# Antibody Fv edits against a PadR-family protein

The target was a bacterial transcription regulator PadR N-terminal domain-containing protein.

Target sequence: MKNHRELLKGSTDHLLLSLIEQEPTYGYQLIKEIGKRSGGYFQFKESTLYPALHRLENEGFIEGKWERLPNGQERRYYYLTESGRRVLNEKRNEWLGFSAAVNLVIEPVKVSEGVKF

Starting Fv (heavy chain H: and light chain L:, each numbered sequentially): VH: QVQLVQSGAEVKKPGSSVKVSCKASGYTFTNYGISWVRQAPGQGLEWIGGIDTSSGITNYNAKFQGRVTITVDKSTTTAYMELSSLRSEDTAVYFCARGVGRKSFEYMGVWGQGTTVTVSS VL: DIQMTQSPSSLSASVGDRVTITCKASQSVYDELAWYQQKPGKAPKFLIYAASTLHSGVPDRFSGSGSGTDFTLTISSLQPEDFATYFCQQSLLLPLTFGQGTKLEIK

The two are predicted to dock like this:
Amino acid sequence: MKNHRELLKGSTDHLLLSLIEQEPTYGYQLIKEIGKRSGGYFQFKESTLYPALHRLENEGFIEGKWERLPNGQERRYYYLTESGRRVLNEKRNEWLGFSAAVNLVIEPVKVSEGVKF
Amino acid sequence: QVQLVQSGAEVKKPGSSVKVSCKASGYTFTNYGISWVRQAPGQGLEWIGGIDTSSGITNYNAKFQGRVTITVDKSTTTAYMELSSLRSEDTAVYFCARGVGRKSFEYMGVWGQGTTVTVSS
Amino acid sequence: DIQMTQSPSSLSASVGDRVTITCKASQSVYDELAWYQQKPGKAPKFLIYAASTLHSGVPDRFSGSGSGTDFTLTISSLQPEDFATYFCQQSLLLPLTFGQGTKLEIK
């Protein structure tokens, strides 16, 4: 396995919550959308996704409802809960703060911006 | 401890109705859904329907639609399944089961002991 | 309705054996698949959900694998308490449906 799995461990929940916030959806659609929007960087297996969805549901961050499709089938769609929205905002802010701090350290010091001490 | 205790065995005539109770204890009743499943003698498992115990919204197997009613009484933490117009092929053990996910019933983590319903003339 | 077909229907094995049971769905259920154990005269017991995730308290000699239409339950070293009937169940579409069961007997 490539380093993708280690980088993914902290991100799976807020990726799923973010997509569900944008539109109530079902598991296979989440796999498609994550792959598409990441330009193929994330290629979730169903074995990673479905346990994460059930964990998020057990924590009360998403809620499943049985929806009747036009073809008569009943399928479980996931909706973001109020507590799920709060957790998503916390994880999003945490990531933004972390990534900004990392970029400040690893970016080359710009001579034109760095006033001589 | 999480527990589901069902009402006792029933012997019924064809055309009558049966109502099985399922008393839940040891957890917050409205946090989890309830499914009803039956098992005919020597046979496999058949899902009858489920209920979101907080909202009362039900989903039924179309096979039983029109003959089954699933309800809850939040004050007694009890679920009920009523099956009407009984036939001999309705002879089975009827189980209630609690979901493992919040407000859900599709993965059945805790089961009642079962209620034998016998339909004979 | 999604049909779930298990094989074998019955199987004899000895304590310590590695056992596999298969479950095939009539259409893809992705990973929305559970496994249950049932002993005679008892209610089923929940083992595995989402194809491969062990329920709390289930011994790690049990494992599940598969995705889509083909699923496997494996018991790595059979214990005396594992002789039972095993059912798979899909949760993708209503009605929820079970396999016909696989009876695991002591040899």

Every structure described here, and every gain, loss or neutral effect, was computed rather than measured.

## Step 1: H:p.Glu106Trp

Replacing H:Glu106 in CDR-H3 with tryptophan reduced predicted binding. The glutamate had packed against target Trp66 and Arg76 and formed a salt bridge with the arginine, although it also lay near target Glu57. The variant could not be placed reliably on the target. Losing the charge pair, adding a bulky ring, or both may have been responsible. The starting design remained the template.

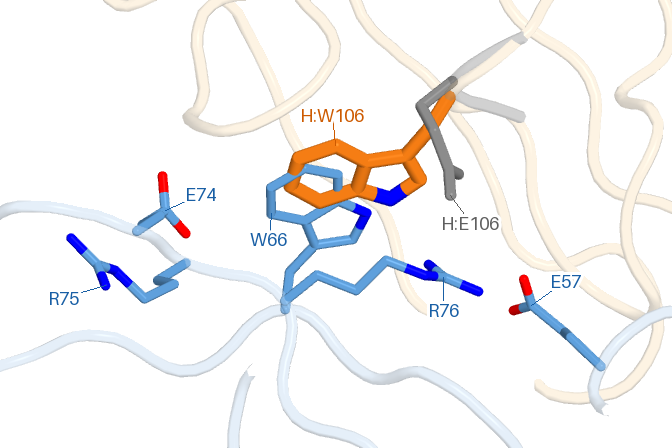
H:p.Glu106Trp laid onto the earlier design's pose, with the old side chain in gray, the new one in orange and target Glu57, Trp66, Glu74, Arg75 and Arg76 in blue. The close-ups each come from a single predicted structure, whose polar contacts are dashed; the text follows the consensus of the predictions, so the two can differ.

## Step 2: L:p.Leu96Phe

With phenylalanine in place of L:Leu96 in CDR-L3, predicted binding was essentially unchanged. Both side chains rested against target Trp66, while elsewhere L:Ala50 lost its contact with target Tyr50. An aromatic ring apparently offered no net advantage over leucine, and the edit was not kept.

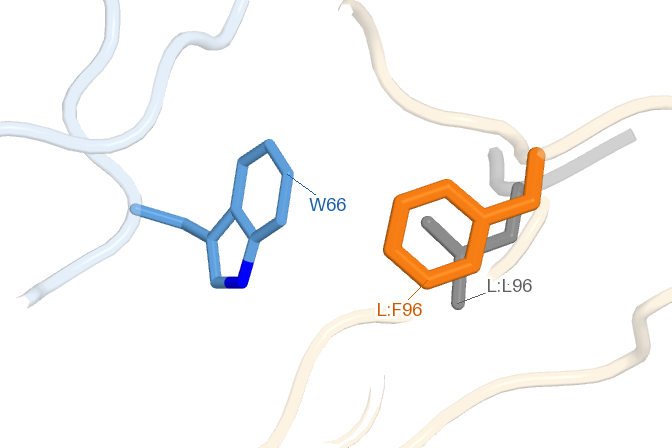
L:p.Leu96Phe with target Trp66.

## Step 3: H:p.Lys103Asp

Changing H:Lys103 in CDR-H3 to aspartate was predicted to weaken binding. The lysine had only grazed target Glu63, yet the variant had no dependable binding orientation. Reversing the charge near an acidic residue may have turned a loose attraction into repulsion. Lysine stayed.

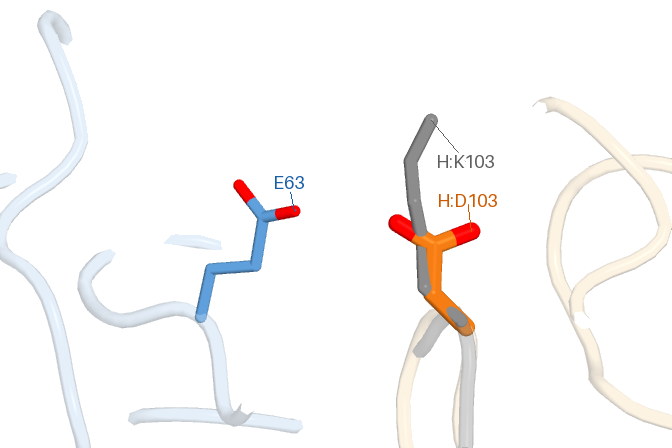
H:p.Lys103Asp with target Glu63.

## Step 4: L:p.Tyr30Trp

Tryptophan at L:Tyr30 in CDR-L1 was predicted to be harmful. The tyrosine had lain against target Tyr28, but the variant complex was too uncertain for new contacts to be assigned. The larger indole may not have fitted a space that accommodated a single ring. The edit was dropped.

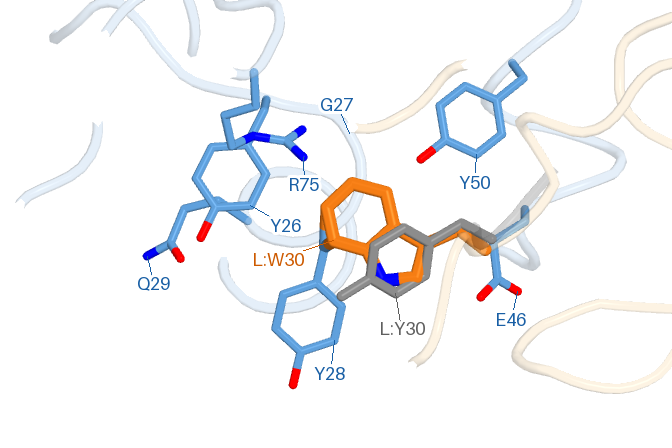
L:p.Tyr30Trp among target residues including Tyr26, Tyr28, Glu46, Tyr50 and Arg75.

## Step 5: L:p.Ser91Met

When L:Ser91 in CDR-L3 became methionine, predicted affinity decreased. Serine had made only marginal contact with target Trp66, and no trustworthy arrangement emerged with methionine. A sparse contact need not mean spare room, and the longer chain may have crowded its neighbours. The template kept serine.

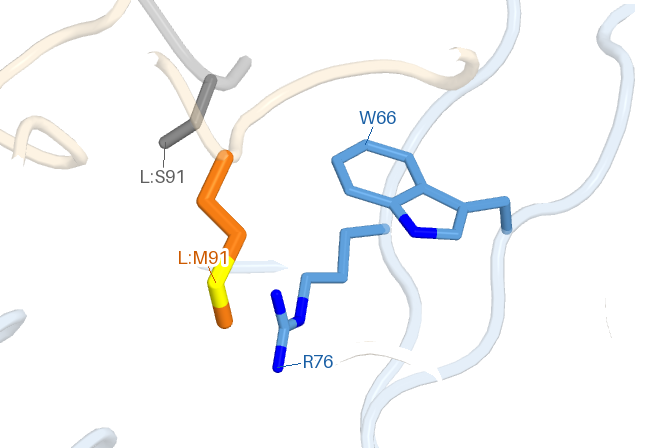
L:p.Ser91Met with target Trp66 and Arg76.

## Step 6: L:p.Ala50Val

Substituting valine for L:Ala50 in CDR-L2 improved predicted binding. Alanine had touched only target Tyr50, whereas valine kept that contact and also reached target Pro51 and His54. Its branched, nonpolar side chain probably filled space against the rings on this helical surface. This variant became the template.

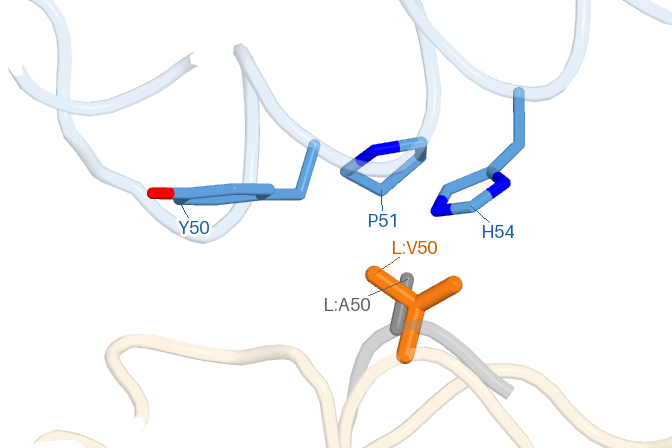
L:p.Ala50Val with target Tyr50, Pro51 and His54.

## Step 7: L:p.Tyr30Phe

Exchanging L:Tyr30 for phenylalanine was predicted to be harmless but no real help. In the new template, this tyrosine packed against target Tyr28, Glu46 and Tyr50, and phenylalanine did the same. Together with the tryptophan result, this suggested that ring size mattered more than the hydroxyl. Tyrosine was retained.

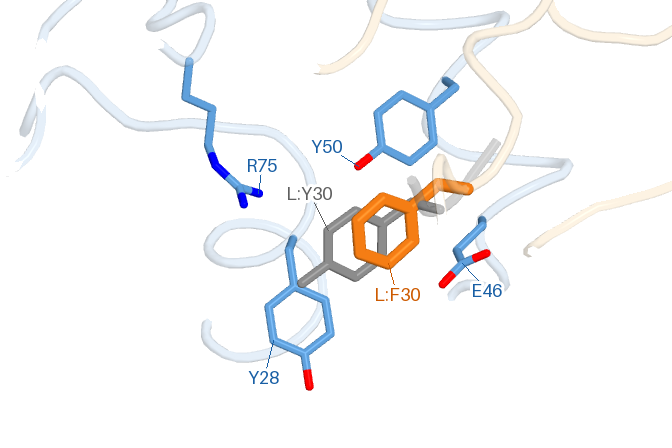
L:p.Tyr30Phe with target Tyr28, Glu46, Tyr50 and Arg75.

## Step 8: H:p.Glu106Asp

Shortening H:Glu106 to aspartate made predicted binding much weaker. Glutamate had supplied packing against target Trp66 and the salt bridge to target Arg76, while the aspartate variant could not be positioned with confidence. Negative charge alone was evidently insufficient. Since tryptophan had also fared poorly, the site probably needed both the charge and the reach of glutamate, which stayed.

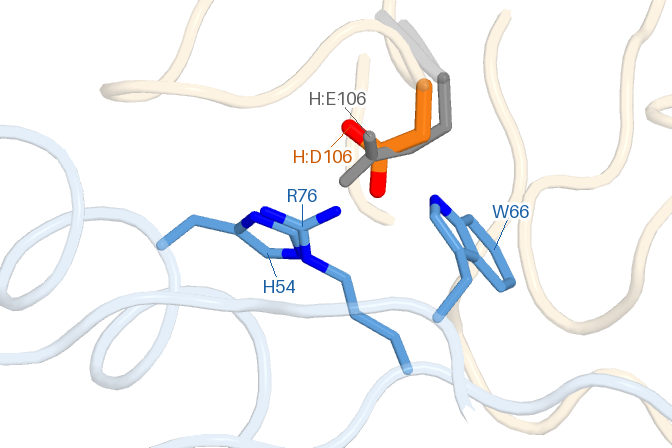
H:p.Glu106Asp with target His54, Trp66 and Arg76.

## Step 9: L:p.Glu32Gly

Glycine in place of L:Glu32 in CDR-L1 reduced predicted binding. The glutamate had packed against target Tyr50 and hydrogen-bonded to target His54, whereas glycine merely brushed target Glu46.

The Fv also shifted on the target. H:Val100 gained a backbone hydrogen bond to target His54, and H:Tyr107 and L:Tyr49 met target Tyr50, but H:Glu106 lost its packing and salt bridge with target Arg76. L:Glu32 therefore seemed to help hold the overall orientation, and it was kept.

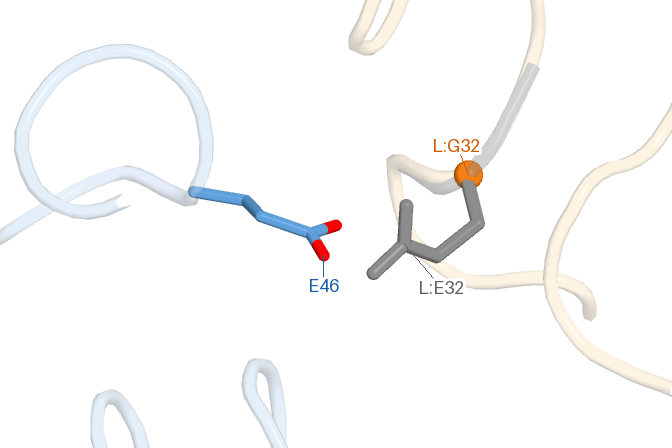
L:p.Glu32Gly with target Glu46, the old binder laid onto the new pose.

## Step 10: H:p.Asn59Asp

Converting H:Asn59 in CDR-H2 to aspartate left predicted affinity about the same. Packing against target Trp66 persisted, but a hydrogen bond to target Glu74 gave way to a close approach of like charges. That exchange looked unfavourable, so the contacts did not explain the neutral result. The edit was not carried forward.

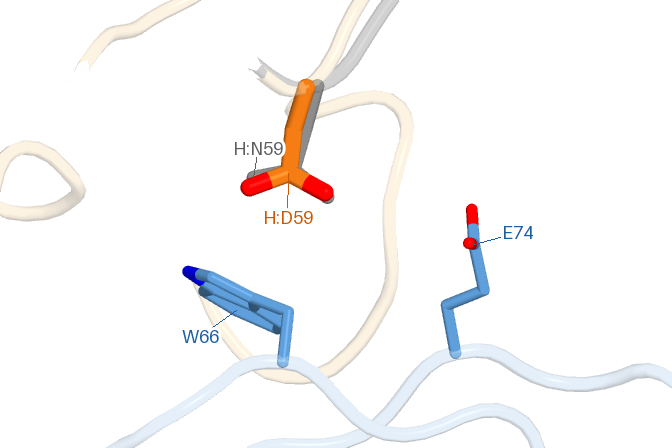
H:p.Asn59Asp with target Trp66 and Glu74.

## Step 11: L:p.Asp31Ala

Replacing L:Asp31 in CDR-L1 with alanine was predicted to strengthen binding greatly. The aspartate had packed against target Glu46 and Tyr50 and hydrogen-bonded to the backbone of target Ser47, but its charge sat close to that of Glu46. Alanine kept only the Tyr50 contact. In the framework, L:Tyr49 gained a hydrogen bond to target Asn58, and L:Ser67 lost its bond to target Glu46.

Relief of repulsion between the carboxylates probably outweighed the lost hydrogen bonds. The variant became the template, now carrying L:Ala31 and L:Val50.

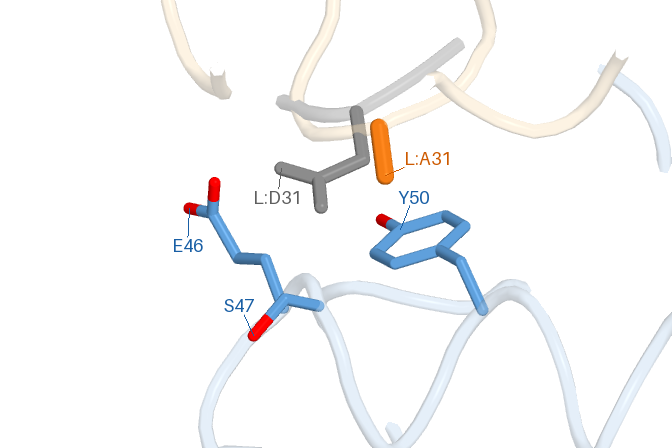
L:p.Asp31Ala with target Glu46, Ser47 and Tyr50.

## Step 12: H:p.Tyr107Phe

After H:Tyr107 in CDR-H3 was changed to phenylalanine, predicted binding was effectively unchanged. Either ring lay against target His54, suggesting that the hydroxyl contributed little. The template kept tyrosine.

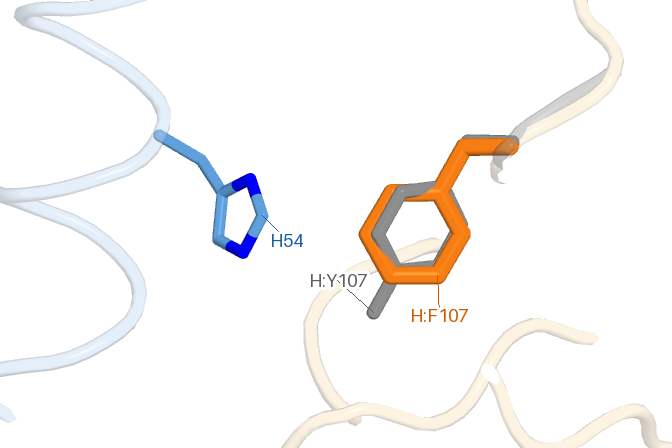
H:p.Tyr107Phe with target His54.

## Step 13: L:p.Leu92Glu

With glutamate replacing L:Leu92 in CDR-L3, predicted affinity increased. Leucine had only skimmed target Trp66, Glu74, Arg75 and Arg76. Glutamate packed against Arg75 and formed a salt bridge with it, probably making better use of a position beside a positive charge. Elsewhere, L:Ala31 gained contact with target Glu46, and the hydrogen bond from L:Tyr49 to target Asn58 disappeared. The edit joined the template.

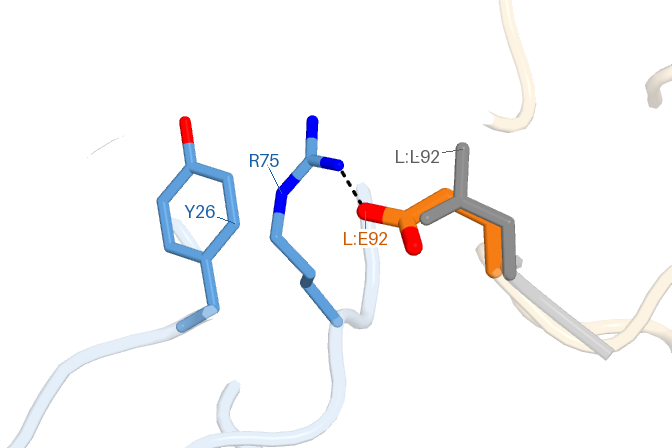
L:p.Leu92Glu with target Tyr26 and Arg75.

## Step 14: L:p.Leu93Asp

Aspartate at the neighbouring L:Leu93 was predicted to weaken binding. Leucine's packing against target Gln73 and Arg75 was replaced by a salt bridge to Arg75 and a hydrogen bond to the backbone of target Glu74. However, Glu74 lost its hydrogen bond with H:Asn59 and its backbone pairing with L:Leu94. L:Ala31 also lost contact with target Glu46, while L:Tyr49 regained its bond to target Asn58.

With L:Glu92 already engaging the arginine, another acid probably added too little to offset the disturbed fit along this target strand. Leucine stayed.

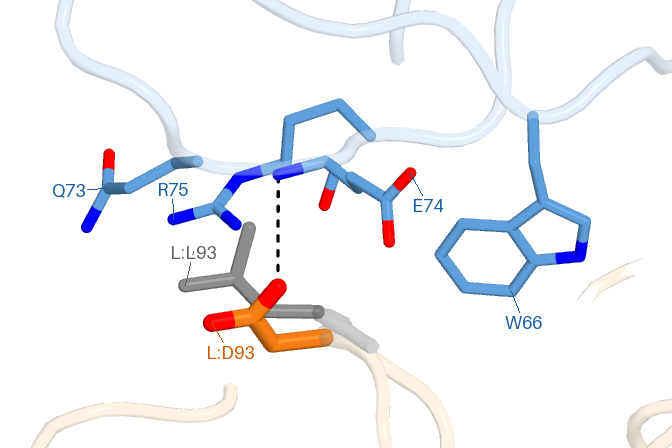
L:p.Leu93Asp with target Trp66, Gln73, Glu74 and Arg75.

## Step 15: L:p.Gln27Lys

Lysine in place of L:Gln27 in CDR-L1 had no clear effect on predicted binding. Both residues made only glancing contact with target Gln73, consistent with a peripheral position. L:Glu92 lost its packing against target Arg75 but kept the salt bridge. The edit was not adopted.

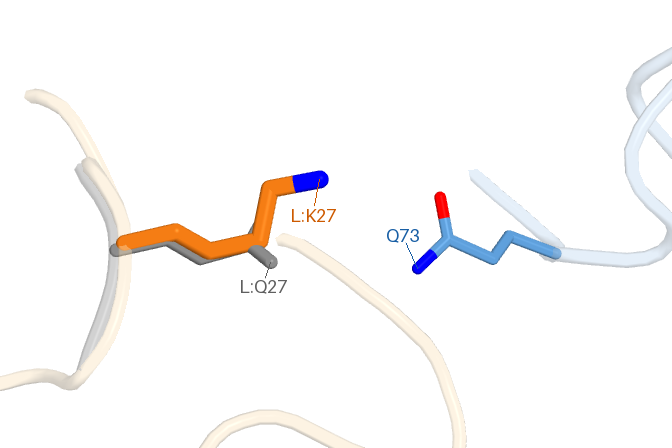
L:p.Gln27Lys with target Gln73.

## Final design: L:p.Asp31Ala, L:p.Ala50Val and L:p.Leu92Glu

The best design was the template from step 13, which carried these three light-chain edits. Its predicted binding was much stronger than that of the starting Fv, and its interface was modelled with confidence.

Final sequence: VH: QVQLVQSGAEVKKPGSSVKVSCKASGYTFTNYGISWVRQAPGQGLEWIGGIDTSSGITNYNAKFQGRVTITVDKSTTTAYMELSSLRSEDTAVYFCARGVGRKSFEYMGVWGQGTTVTVSS VL: DIQMTQSPSSLSASVGDRVTITCKASQSVYAELAWYQQKPGKAPKFLIYVASTLHSGVPDRFSGSGSGTDFTLTISSLQPEDFATYFCQQSELLPLTFGQGTKLEIK

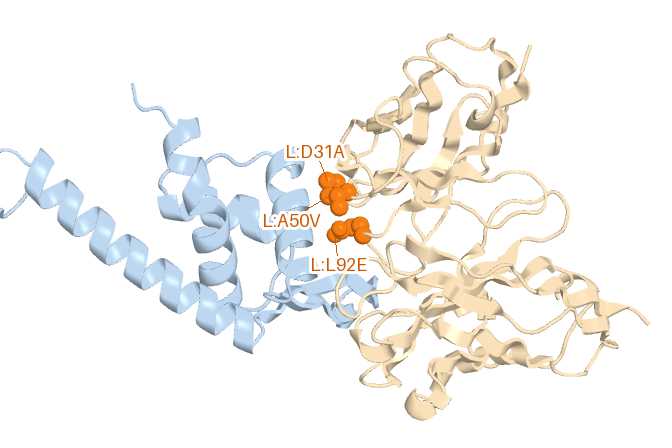
The whole final complex, with the target in pale blue, the binder in pale orange and the side chains that differ from the start as orange spheres.

## What the predictions favoured

On the target's strands, the predictions favoured nonpolar packing around Trp66, supplied by H:Phe105, L:Leu94 and L:Leu96, and glutamates facing the arginines: H:Glu106 for target Arg76 and L:Glu92 for target Arg75. Target Glu74 was held by H:Asn59 and the backbone of L:Leu94, with leucine preferred over aspartate at L:93.

On the helical surface, they favoured a small, uncharged residue at L:31 beside target Glu46, and a branched nonpolar one at L:50 against target Tyr50, Pro51 and His54. L:Glu32 supplied a hydrogen bond to that histidine, and either tyrosine or phenylalanine served at L:30 and H:107.

The predictions argued against acids at L:31 and H:103, which lay near target glutamates, although one was tolerated at H:59. They also disfavoured extra bulk at L:30 or L:91, removing the side chain of L:Glu32, and trading H:Glu106 for a shorter acid or a large aromatic.